A methionine at the very start of the chain marks this site on a Pseudomonas carrier domain-containing protein, where it adjoins a largely hydrophobic patch of helical residues. The binder is a nanobody, numbered sequentially along its chain rather than by an antibody scheme. All structures and effects on binding are computed by a model, not measured.

Target sequence: MIKSLVAGISLGGRVVGGGSRLVEDLYIDSMNLVELVLEVNNAFGVELSEDEVGEWRTVQDIFDSLVRDV

Starting nanobody: QVQLVESGGGVVQPGRSLRLSCAASGFTDNIIQIGWYRQAPGKQRELVASIRLRKGTINYADSVKGRFTISRDNSKNTMYLQMNSLKPEDTAVYYCATIDPDEDEGDFDDHWGQGTQVTVSS

Structure prediction before any mutation:
Amino acid sequence: MIKSLVAGISLGGRVVGGGSRLVEDLYIDSMNLVELVLEVNNAFGVELSEDEVGEWRTVQDIFDSLVRDV
Amino acid sequence: QVQLVESGGGVVQPGRSLRLSCAASGFTDNIIQIGWYRQAPGKQRELVASIRLRKGTINYADSVKGRFTISRDNSKNTMYLQMNSLKPEDTAVYYCATIDPDEDEGDFDDHWGQGTQVTVSS
Repeated sequence: MIKSLVAGISLGGRVVGGGSRLVEDLYIDSMNLVELVLEVNNAFGVELSEDEVGEWRTVQDIFDSLVRDV
Repeated sequence: QVQLVESGGGVVQPGRSLRLSCAASGFTDNIIQIGWYRQAPGKQRELVASIRLRKGTINYADSVKGRFTISRDNSKNTMYLQMNSLKPEDTAVYYCATIDPDEDEGDFDDHWGQGTQVTVSS
């Protein structure tokens, strides 16, 4: 789920792994991040806080946020 | 693997009610979230209601709050969506879905039913 959402935002067919850095490896800018958060919130039925999202560096950080919310 | 079967869809007049059922079978012990989603023609699929099973948290889309109720029966592995005060804009294919963690991959897997049509028209 997460890797597919991130790949859809990143564009360009990059391989997405848990260690992939959102900015440095996937080139996700601030607009892409907003889109990603909306996709995650819609897929998982959550409203992740701006503070929590602001700490995301890697794809693994997204997984960790969602696991804590269950 | 999880297998999901929806039922209870149909054609009803505005203001009426329907109850959707979703029977889950297979390997259900790892499921952390269950939910109902809907997709209207020409639109993206949207979350309608969900239950986070460990905490019991229930979430509803704003458009259905106060009209729809999600529930489940753990002994039968069945999830329900009670839809009251139906409106034409509720017309869609409704899907039940489950989410389970894949900790080895650091991700989640989703599983979907085939969907049941709900049509609200006069």

In the starting design, CDR3 covers target M1, I2 and K3 and reaches F44, F63, L66 and V67. CDR1 and CDR2 meet the target's C-terminal end and, with the framework, its backbone from A43 to G45. Each step makes one substitution in the parent, the best nanobody so far.

Step 1, D107Q in CDR3, is predicted to impair binding. The aspartate nestles against target M1, I2 and K3 and hydrogen bonds to their backbone, while the glutamine variant cannot be placed reliably. Glutamine can also form hydrogen bonds, but it is longer and neutral, which probably suits the start of the target chain less well.

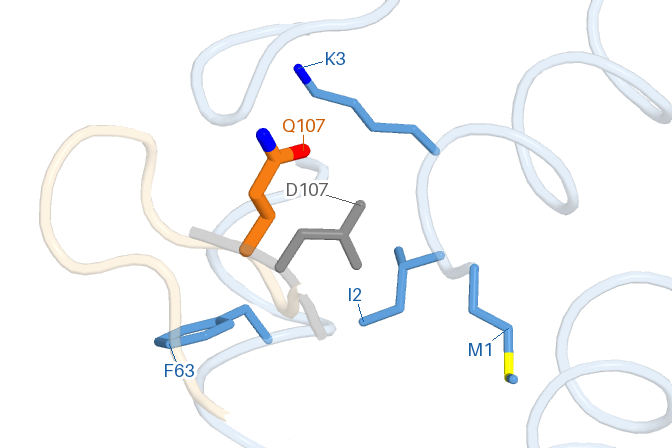
D107Q beside target M1, I2, K3 and F63, with the old side chain gray, the new one orange and target residues blue. Each close-up shows one of several predicted models, with close polar atoms joined by dashes; the text goes by what most predictions agree on, which may be fewer bonds.

In step 2, D107F sends computed binding down sharply. The model finds no dependable arrangement for the complex. A phenyl ring cannot replace the aspartate's hydrogen bonds, and its bulk may add to the cost.

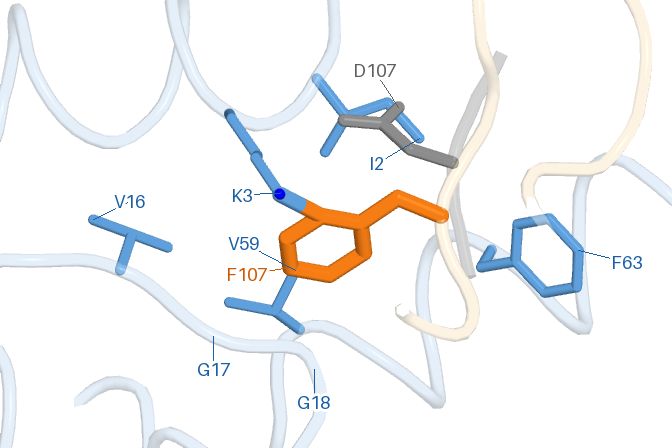
D107F with target I2, K3, G17 and F63.

With D107M in step 3, the nanobody is much less likely to bind, by the model. Its position is again uncertain. Methionine is flexible, so the likelier trouble is the missing carboxylate.

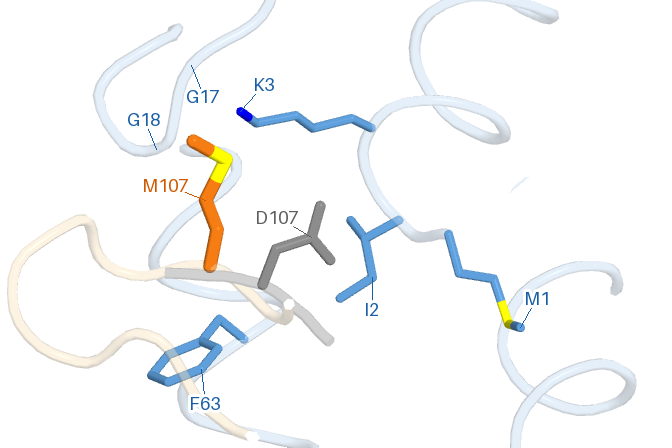
D107M near target M1, I2, K3 and G18.

Step 4 makes E105T in CDR3, and predicted affinity falls. The glutamate holds target K3 through a salt bridge and a hydrogen bond from its own backbone. The variant's contacts cannot be trusted, but a short, uncharged threonine could not keep that salt bridge.

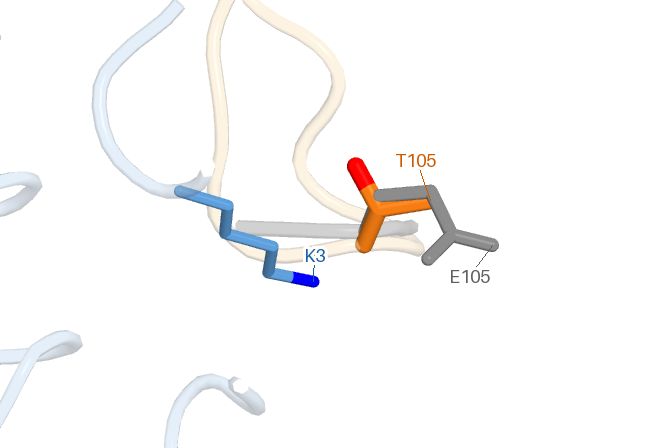
E105T and target K3.

D110R, in step 5, leaves computed binding about the same. Old and new side chains at this CDR3 position both rest against target M1, although framework L47 loses touch with target G45. Charge seems to matter little here, and the parent stays.

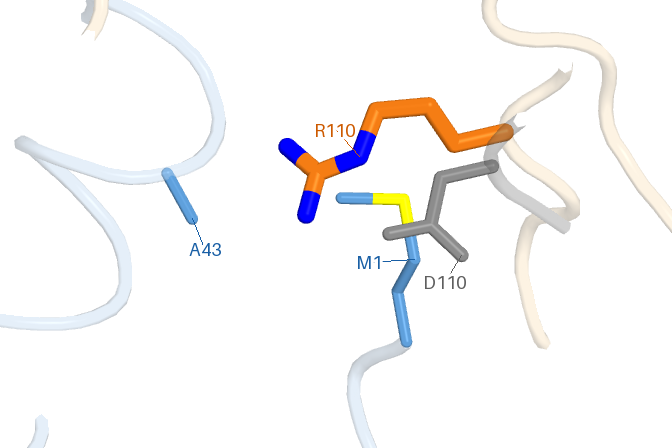
D110R next to target M1 and A43.

Step 6, D110V, also has little effect on predicted affinity and is not kept. Valine preserves the contact with target M1. Among the shifts elsewhere, binder R52 gains a hydrogen bond to the backbone of target L66, and binder K55 loses its bond to target R68. Lying against the methionine apparently requires no particular chemistry.

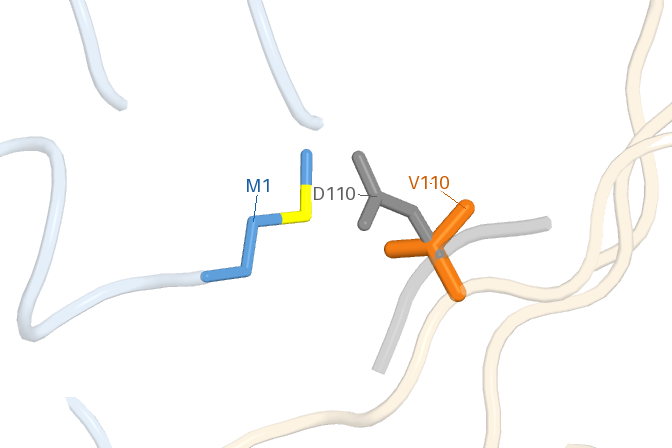
D110V next to target M1.

F108N, the CDR3 substitution of step 7, is predicted to impair binding severely. The phenylalanine sits among target M1, I2, F44, F63, L66 and V67, and its backbone hydrogen bonds to that of M1. The variant has no reliable placement. A small polar amide is presumably a poor filler for this hydrophobic pocket.

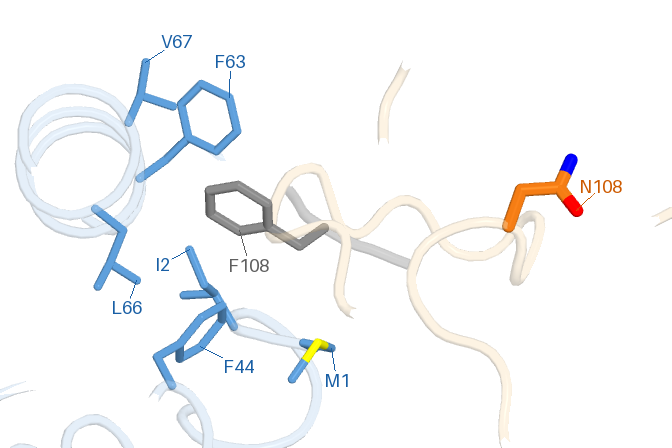
F108N laid onto the parent's pose, among target M1, I2, F44, F63, L66 and V67.

In step 8, the F108V variant is predicted to bind more weakly. Its geometry is unresolved too, but the loss is milder than with asparagine. This suggests that hydrophobic character helps, and that valine is too small to span the pocket as the ring does.

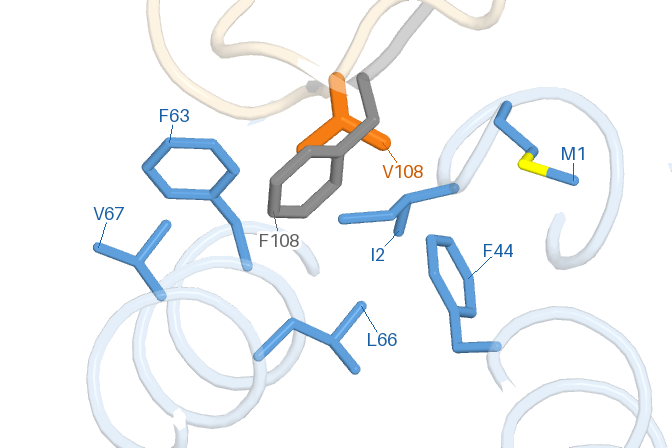
F108V among target M1, I2, F44, F63, L66 and V67.

Step 9 makes E103Y in CDR3, and computed binding goes up. The glutamate only grazes target F63, whereas tyrosine lies against both F63 and V67. An aromatic ring likely suits this nonpolar surface better than a charge. Elsewhere, binder N59 replaces L47 in packing against target G45, and binder K55 loses its bond to target R68. This variant becomes the parent.

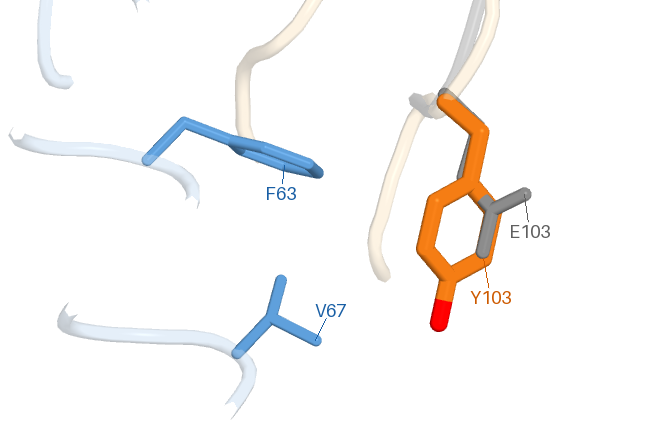
E103Y with target F63 and V67.

R52K in CDR2, step 10, is predicted to improve binding and is carried forward. In the parent, arginine hydrogen bonds to the backbone of target F44 and D69, forms a salt bridge with D69 and touches V46 and V70. Lysine bonds to the backbone of F44 and G45 and still touches V70. The salt bridge goes, so the gain may reflect a better fit of the compact amine against the target backbone.

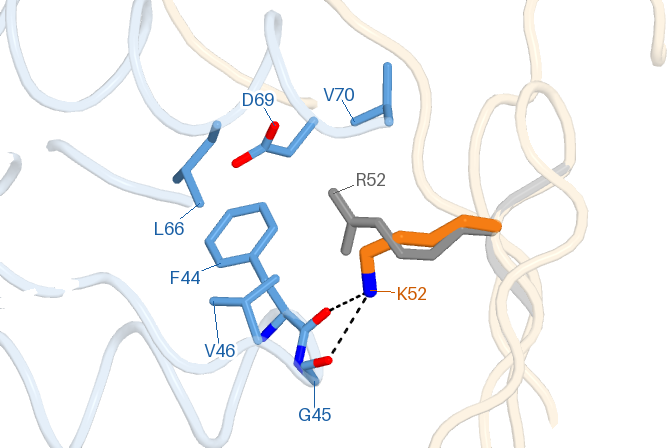
R52K amid target F44, G45, V46, D69 and V70.

With D107K in step 11, predicted affinity falls steeply. The aspartate's bonds to the backbone of target M1, I2 and K3 give way to a complex the model cannot settle. Lysine cannot accept hydrogen bonds from backbone amides, and the target's positive N-terminus and K3 may repel it.

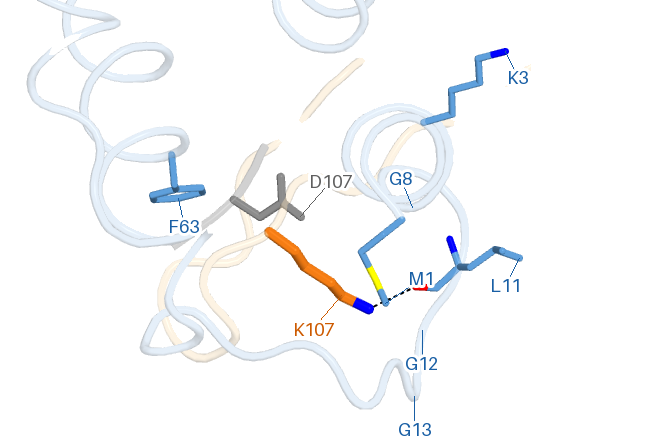
D107K near target M1, K3, L11 and F63.

Step 12, D107L, yields a nanobody predicted to bind far more weakly. Leucine touches target K3 and G17 but makes none of the aspartate's hydrogen bonds, and the backbone of binder E105 also lets go of K3. Leucine branches much as aspartate does, so shape alone appears insufficient.

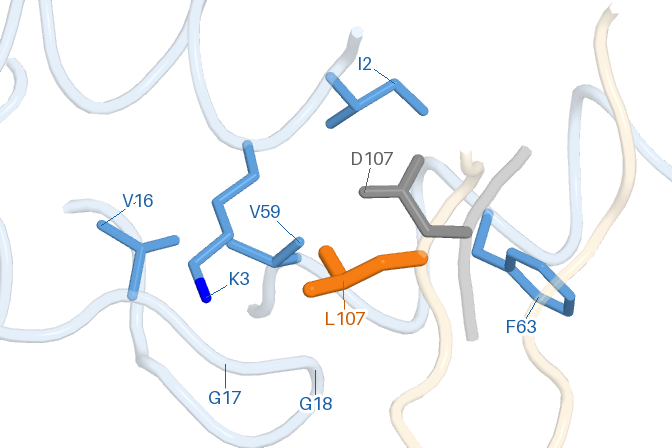
D107L with target I2, K3, G17 and G18.

Computed binding drops a long way with D107V in step 13. Valine keeps only a packing contact with target K3, and binder Q33, K52 and E105 lose hydrogen bonds as well. A new backbone bond between E105 and target G18 evidently does not compensate.

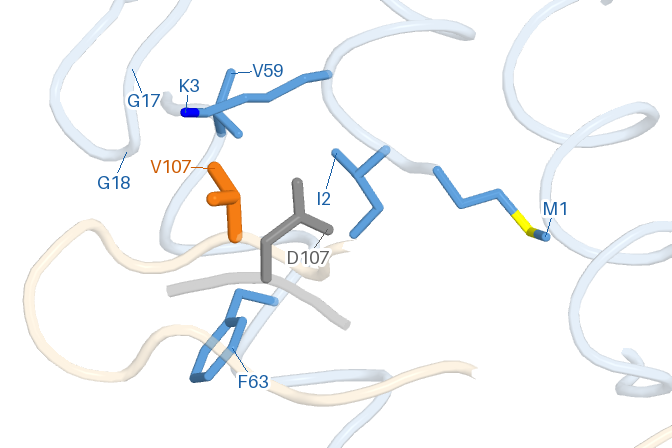
D107V with target M1, I2, K3 and G18.

Step 14 puts I99P into CDR3, making the nanobody far less likely to bind, by the model. Isoleucine leans on target M1 and F44, while the proline variant has no trustworthy placement. Proline may both remove that packing and distort the base of the loop.

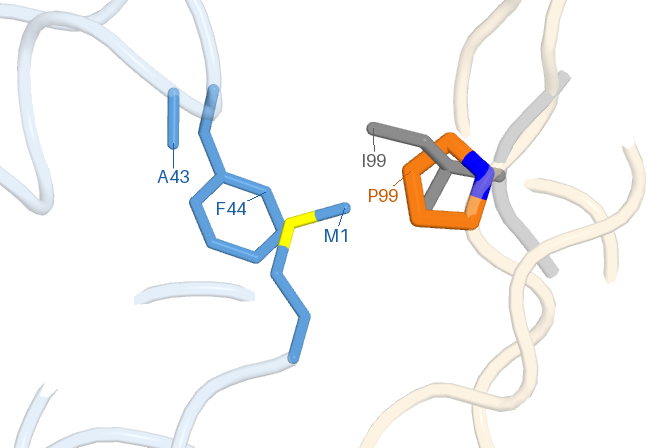
I99P beside target M1, A43 and F44.

In step 15, G106R in CDR3 leaves predicted affinity essentially unchanged. Glycine merely brushes target I2, Q60 and F63, whereas arginine lies along Q60 and F63 and hydrogen bonds to Q60. Binder K52, K55 and D107 each lose some packing, which may cancel the benefit. The parent is retained.

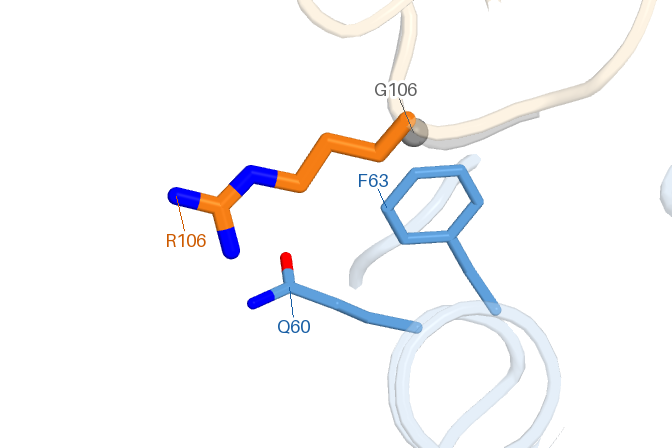
G106R with target Q60 and F63.

Step 16 makes I32V in CDR1, and the variant is predicted to bind more tightly, so it becomes the parent. Both side chains touch target V70, and the only other change is that binder K52 loses its hydrogen bond to target G45. The contacts do not explain this gain.

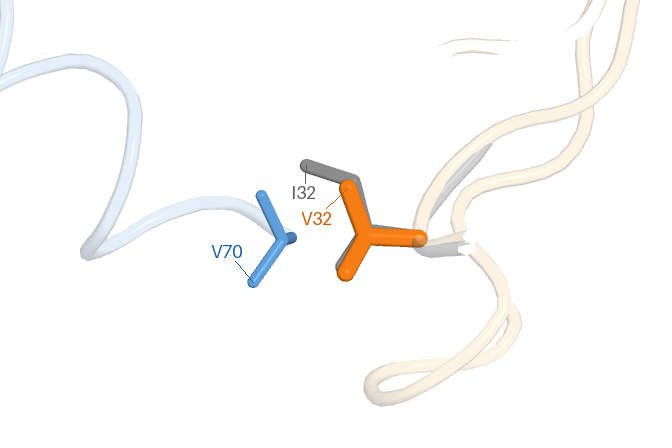
I32V and target V70.

With Q33N in CDR1, step 17, computed binding goes down. Either amide hydrogen bonds to the backbone of target F44. Binder N59 gains a bond to target G45, but binder K55 loses its backbone pairing with target V70. The shorter side chain may keep its bond only by shifting the neighbouring loops.

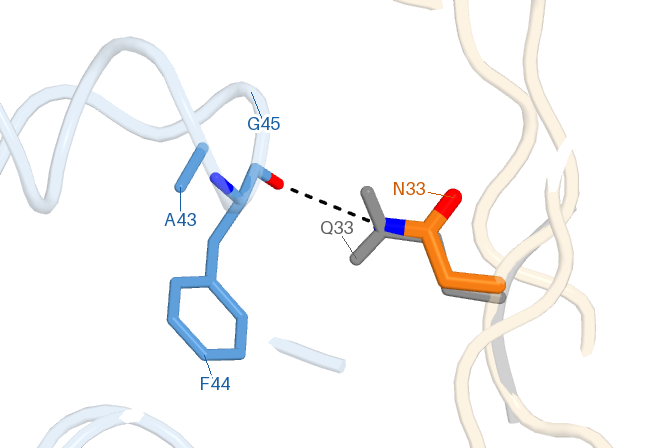
Q33N beside target A43, F44 and G45.

Step 18, G106V, makes no clear difference to computed binding and is not kept. Valine reaches target G18, Q60 and F63, while binder Y103 slips off target V67. As with arginine, more contact at this position brings no net predicted gain.

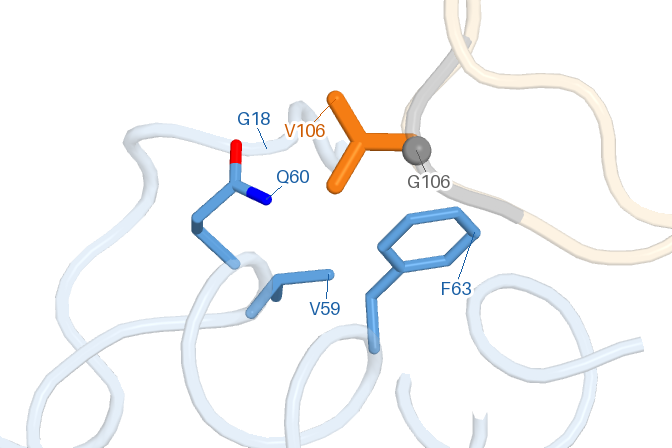
G106V among target G18, V59, Q60 and F63.

The best design of the series carries I32V, R52K and E103Y. Its interface is modelled with confidence, and it is predicted to bind much more tightly than the start.

Final nanobody: QVQLVESGGGVVQPGRSLRLSCAASGFTDNIVQIGWYRQAPGKQRELVASIKLRKGTINYADSVKGRFTISRDNSKNTMYLQMNSLKPEDTAVYYCATIDPDYDEGDFDDHWGQGTQVTVSS

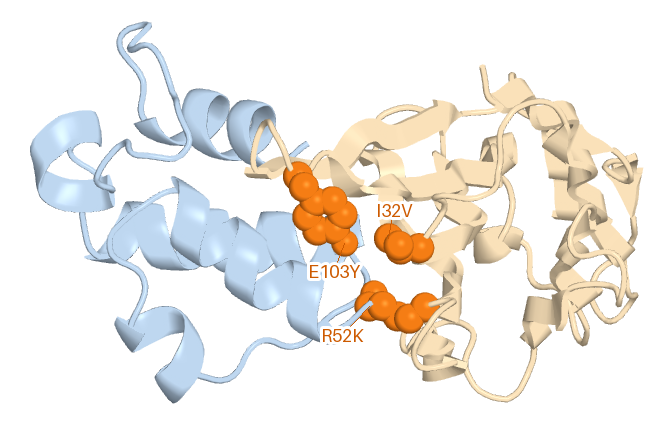
The whole final complex, with the target pale blue, the binder pale orange and the side chains that differ from the start as orange spheres.

The predictions favor a binder that grips the target's N-terminal backbone and fills the hydrophobic pocket beside it. That calls for aspartate at binder position 107, phenylalanine at 108, glutamate at 105 to pair with target K3, and isoleucine at 99 against target M1 and F44. Tyrosine at 103 extends the cover over target F63 and V67. Toward target F44 and V70, the model prefers lysine to arginine at 52, glutamine to asparagine at 33 and valine to isoleucine at 32.

Binder positions 106 and 110 accept arginine or valine without predicted benefit. The changes to avoid, by the model, are a nonpolar or positive side chain at 107, where even glutamine falls short, a small or polar one at 108, loss of the acid at 105, and proline at 99.